Client: The target is an AbrB/MazE/SpoVT family DNA-binding domain-containing protein from a Chloroflexota bacterium.

Target sequence: MEQPDPDFEPHVMSALEPGERIRLRARATDAVLAVTDRRLVVAAPDRVALAMPIEAIRRIQFDIERNRPATLVIVPERASFEAQVLSIPPEHYQAAAEAMVAIGHELAPIDPAEDRSSNR

Starting nanobody, numbered sequentially along the chain: EVQLVESGGGLVEAGGSLRLSCVASGLTDSIKVMAWFRQVPGQEREFVSHIIWRGDYTYYADSVKGRFTISRDNAKNAMYLQMNELKPDDTAVYYCAALKSSVSASPDHERYDFWGQGTQVTVSS

The two are predicted to dock like this:
Amino acid sequence: MEQPDPDFEPHVMSALEPGERIRLRARATDAVLAVTDRRLVVAAPDRVALAMPIEAIRRIQFDIERNRPATLVIVPERASFEAQVLSIPPEHYQAAAEAMVAIGHELAPIDPAEDRSSNR
Amino acid sequence: EVQLVESGGGLVEAGGSLRLSCVASGLTDSIKVMAWFRQVPGQEREFVSHIIWRGDYTYYADSVKGRFTISRDNAKNAMYLQMNELKPDDTAVYYCAALKSSVSASPDHERYDFWGQGTQVTVSS
């Protein structure tokens, strides 16, 4: 899942810092998630919805649901960043999983007790 | 295509409790986030809480954290707000809102697509 989408790509590129490189993209229904060598970027067609260091992620969750698109939830550490709620169609599950792995490598190790910032 | 109906408002003494309900109908499979807002006449709608409809994430405004609990029953297409330790400052019209966009869960009321008609909560001192 490496093809840029022209509806989102200008916002992804505008959010990057000089020298920042995109490692991979995951397409959601109404957004693109980009994992870079430094940050996580979520771009909607009309804006950059999130651009933050990967280390600022408090929790990331990918829930596969029967008979509907899966949901990828990204909860930032700081309240000034908005939580992201991305619908991932089945044809994009592999790219989303690869993004989760890449993000997880940047976040490990995580204390399991602290990964409970929001409950149920 | 989504209709939201609130219920459970009323008059309660300070320190008391109320439980609000919001039932969604119509094309509810598109809902990604549901939220409670409240409004005092002459003020903008104030964010209270939201819940991701198909995940285990809830978020609360600082003013209600620890006293209010948002929950959902997806089988009934219902969201609830349990309000404990109510204060006169909680007096407002409470609105249920729904967001079908899959990008950001936001405390910004301008982001929400569907709204109920509101239910009055009055907390007497």

Consultant: All structures and binding effects here are predictions from modelled interfaces, not measurements.

Client: Is S102E, in the nanobody's CDR3, an upgrade?

Consultant: No, a predicted downgrade. A small hydroxyl side chain becomes a longer acid, but neither design docks reliably, so there are no contacts to explain the loss.

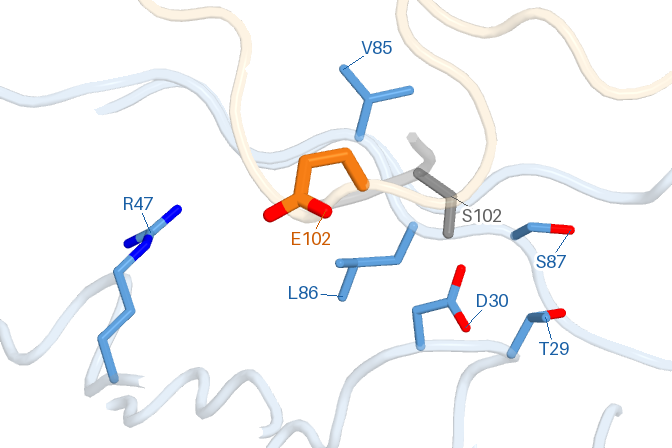
S102E with target T29, D30, R47, V85, L86 and S87, showing the old side chain in gray, the new in orange and target residues in blue. Only one of the repeated predictions is pictured each time, with dashes for its possible hydrogen bonds; the discussion ignores those that don't recur across predictions.

Client: Is the CDR3 variant R111S an improvement or a regression?

Consultant: A computed regression. It removes a long, positive side chain, though with both placements uncertain I can't say what that arginine offers.

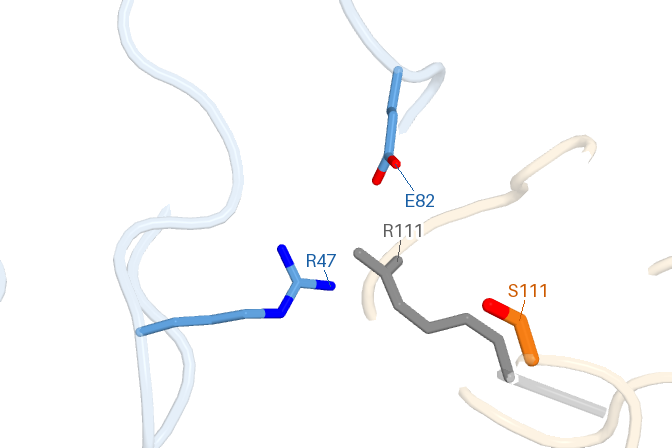
R111S with target R47 and E82.

Client: Does R54D, in CDR2, bind more tightly than the starting design?

Consultant: No, it is predicted to bind less tightly. Reversing the charge leaves the binding mode unresolved, and the starting design remains the baseline.

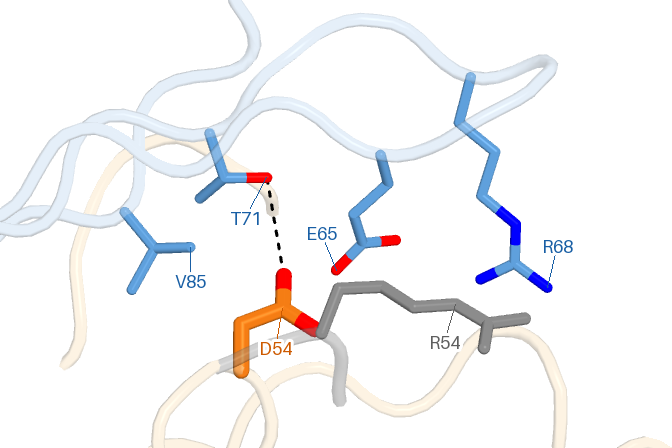
R54D with target E65, R68, T71 and V85.

Client: Is the CDR3 variant A105I worse at binding?

Consultant: No, it is predicted to be far better, and becomes the baseline. The nanobody now takes a definite position, with I105 against target A83 and V85 and a backbone-to-backbone hydrogen bond to A83. The larger hydrophobic side chain probably covers this nonpolar patch better than alanine can, steadying the paired backbones.

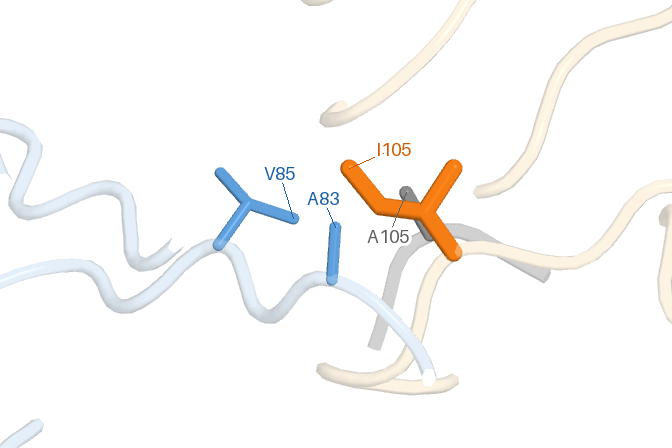
A105I with target A83 and V85.

Client: Is S106I, next door, an upgrade?

Consultant: No, a large predicted downgrade. S106 only grazes target E82, yet with isoleucine the complex is no longer well defined. A small polar group likely suits that acidic neighbour better than a bulky hydrocarbon.

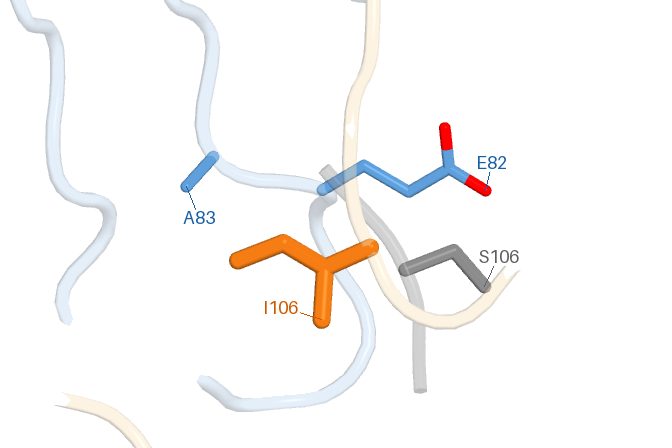
S106I with target E82 and A83.

Client: Are R54I and Y57F together, both in CDR2, an improvement or a regression?

Consultant: A severe regression in the predictions. In the baseline, R54 lies against target E65 and R68, forming a salt bridge with E65 despite R68's like charge, while Y57 rests on target V75 and A83. The variant has no dependable placement. Losing the salt bridge may matter, but neither substitution can be blamed alone.

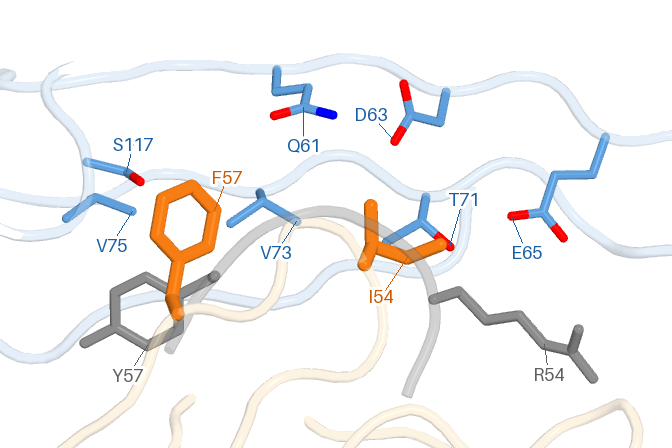
R54I and Y57F with target Q61, D63, E65, T71, V73 and V75.

Client: Does the variant with K32R in CDR1 and I52V in CDR2 bind more tightly?

Consultant: Yes, it is predicted to, and both substitutions carry forward. R32 keeps lysine's salt bridge to target D30 and trades packing against target V85 for hydrogen bonds to the backbone of T29 and V85, as suits arginine's branched set of donors. V52 retains contact with target V73 and adds V85. Nearby binder contacts rearrange too, with D56 gaining a hydrogen bond to target Q61 and losing one to target R59. The credit belongs to the pair.

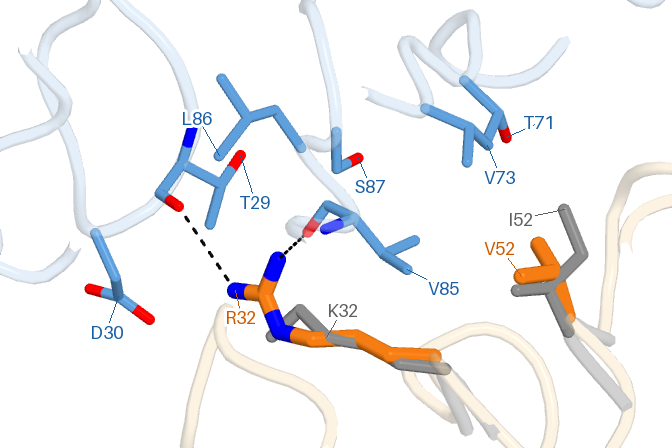
K32R and I52V with target T29, D30, V73 and V85.

Client: Is P107R, in CDR3, worse than that baseline?

Consultant: No, it is computed to be better, so it is kept. Proline makes no lasting contact, whereas arginine reaches the backbone of target A79 with a hydrogen bond. That reach may explain the gain, though removing proline could also relax the loop. Elsewhere, binder D56 regains its bond to target R59, while V52 and R54 give up some contacts.

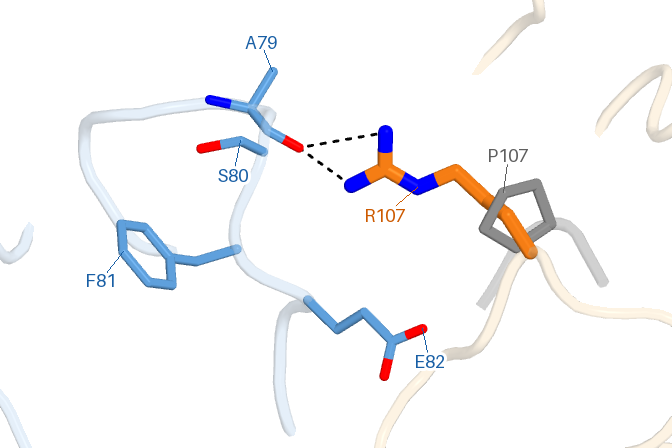
P107R with target A79, S80, F81 and E82.

Client: Is G55T in CDR2 with S104I in CDR3 an upgrade?

Consultant: No, a steep predicted downgrade, with no settled docking. Binder G55 skims target Q61, D63 and T71, and S104 hydrogen-bonds to target R47 and Q84. Threonine may crowd the first site, and isoleucine has no hydroxyl for the second, but their effects can't be separated.

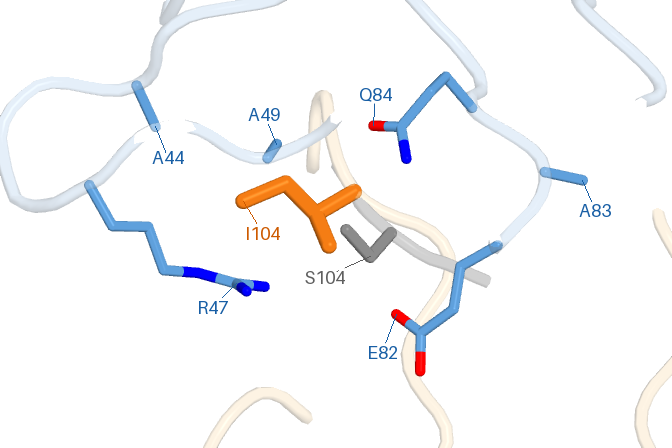
S104I with target R47, A49, E82 and Q84.

Client: Is G55V alone an improvement or a regression?

Consultant: A large predicted regression. Valine presses against target D63, T71 and V73, making more contact than glycine does. However, binder V52 loses target V85, D56 loses its bond to target R59, and Y59 loses target A79. I infer that a side chain here disturbs how the whole loop sits.

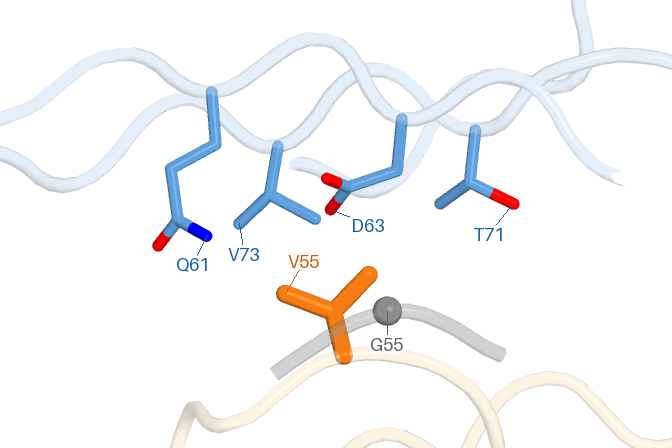
G55V with target Q61, D63, T71 and V73.

Client: Does the CDR3 variant with S102Q and R107I bind more tightly than the baseline?

Consultant: No, less tightly, as modelled. The hydrogen bond from S102 to target R47 dwindles to a faint touch with glutamine, and isoleucine cannot replace R107's bond to the backbone of target A79. Either lost polar contact could contribute.

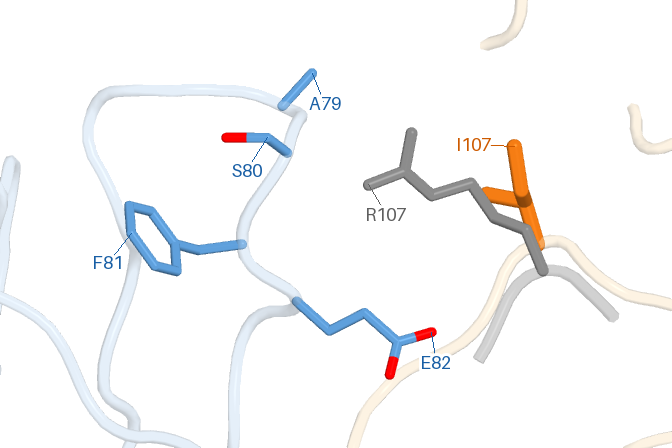
R107I with target A79, S80, F81 and E82.

Client: Is the CDR2 variant D56G worse at binding?

Consultant: Yes, it is predicted to be worse. D56 uses its backbone to hydrogen-bond with target R59 and Q61, while glycine holds no stable contact. Glycine has the same backbone groups, so its extra flexibility is a plausible cause.

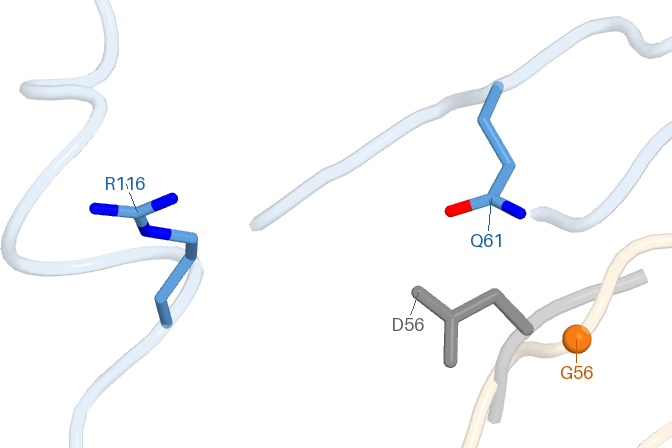
D56G with target Q61 and R116.

Client: Is Y59I, further along CDR2, an upgrade?

Consultant: No, a computed downgrade. Tyrosine leans on target A79 and N119, but isoleucine stays out of regular contact, and binder Y60 also loses its backbone bond to N119. The shorter, branched side chain probably lacks the ring's reach.

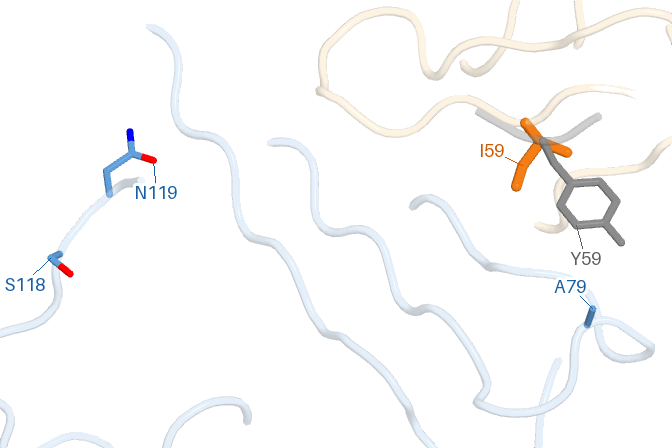
Y59I with target A79, S118 and N119.

Client: Is Y57F combined with I105L an improvement or a regression?

Consultant: A major predicted regression. F57 keeps tyrosine's contacts with target V73, V75 and A83 but loses S118. L105, like isoleucine, meets target A83, Q84 and V85 and keeps the backbone bond to A83. Elsewhere, binder R32 and D56 lose hydrogen bonds while R54 and R107 gain them. These modest shifts don't explain so large a drop or identify the substitution responsible.

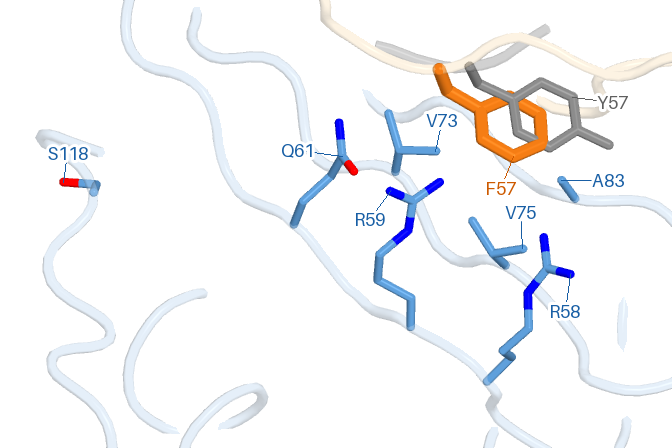
Y57F with target V73, V75, A83 and S118.

Client: Does the D56T variant bind more tightly?

Consultant: No, it is expected to bind about as tightly, and the baseline keeps D56. Threonine preserves the backbone bond to target Q61, though not the one to R59. The negative charge therefore seems dispensable, and threonine may support the local backbone shape better than glycine does.

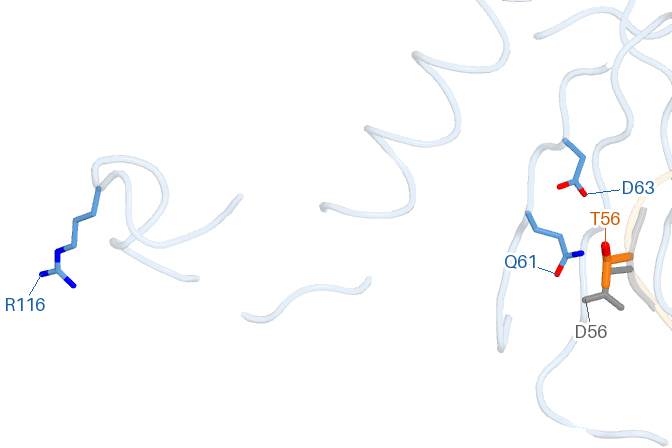
D56T with target Q61, D63 and R116.

Client: Is the Y57N variant worse than the baseline?

Consultant: Yes, far worse by prediction. Tyrosine spreads across target V73, V75, A83 and S118, and with asparagine the nanobody finds no reliable position. A short polar amide is probably a poor cover for this largely hydrophobic surface.

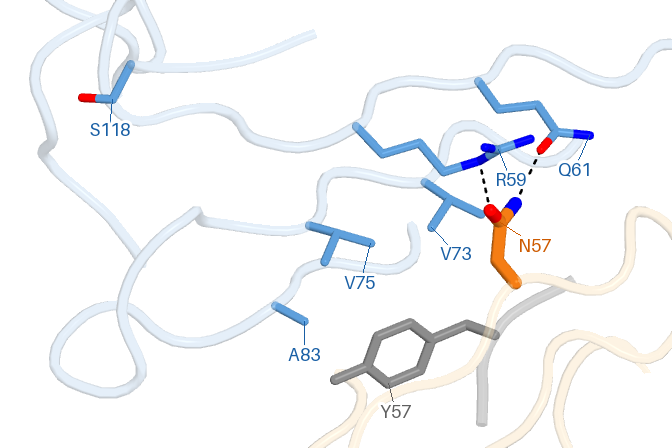
Y57N with target V73, V75, A83 and S118.

Client: Is G55Q with D56Y an upgrade?

Consultant: No, a large predicted downgrade. Where glycine scarcely makes contact, Q55 hydrogen-bonds to target D63 and E65 and lies against T71 and V73. But Y56 loses the bonds to target R59 and Q61, the nanobody shifts, and its R32 loses both the salt bridge to target D30 and the bond to V85. The pair seems to gain local contacts at the expense of the wider fit.

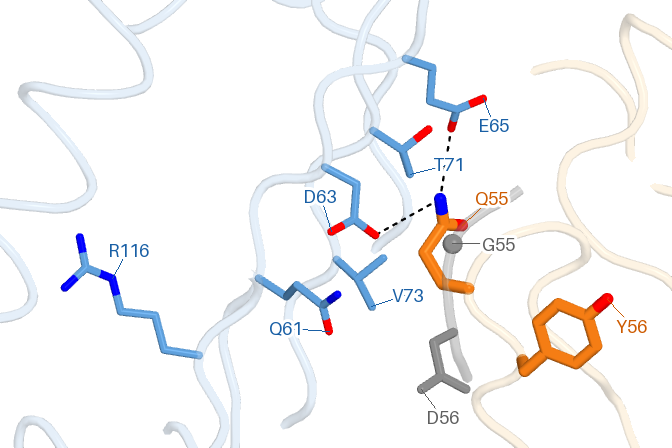
G55Q and D56Y with target Q61, D63, E65, T71 and V73.

Client: Which design comes out best overall?

Consultant: The one carrying K32R, I52V, A105I and P107R. It is predicted to bind far better than the start, with a confidently modelled interface.

Its sequence: EVQLVESGGGLVEAGGSLRLSCVASGLTDSIRVMAWFRQVPGQEREFVSHIVWRGDYTYYADSVKGRFTISRDNAKNAMYLQMNELKPDDTAVYYCAALKSSVSISRDHERYDFWGQGTQVTVSS

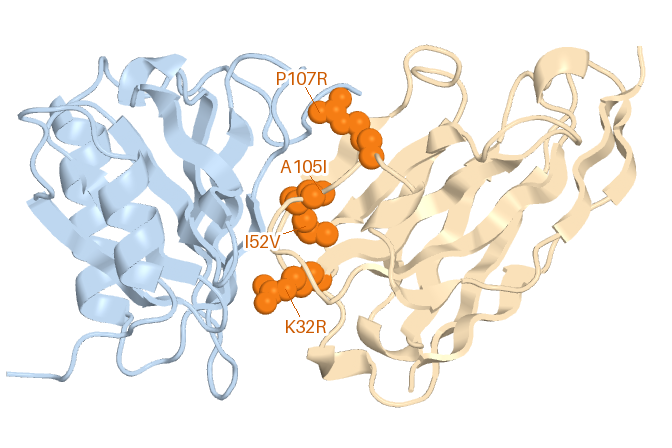
The whole final complex, with the target pale blue, the binder pale orange and side chains that differ from the start as orange spheres.

Client: What does this target want from a binder?

Consultant: The predictions favor hydrophobic cover for target V73, V75, A83 and V85, with polar contacts around it. In CDR3, binder V103 and I105 pair their backbones with target V85 and A83, and isoleucine at 105 gives the clearest single gain. In CDR2, V52 and the ring of Y57 extend that cover, while Y59 reaches target A79 and N119.

Around this core, they favor arginine at binder position 32 for target D30 and the V85 backbone, and at 107 for the backbone of target A79. Serines at binder positions 102, 104 and 106 supply small hydrogen-bonding groups for target R47, Q84 and E82. Binder R54 stays beside target R68 and T71, position 55 fares best as glycine, and 56 accepts aspartate or threonine.

On the binder, the predictions argue against bulk at 55, glycine at 56, losing the rings at 57 or 59, and large replacements for those serines. Even conservative changes at 57 and 105 are costly when made together, and an added contact is no gain if it unseats the rest of the interface.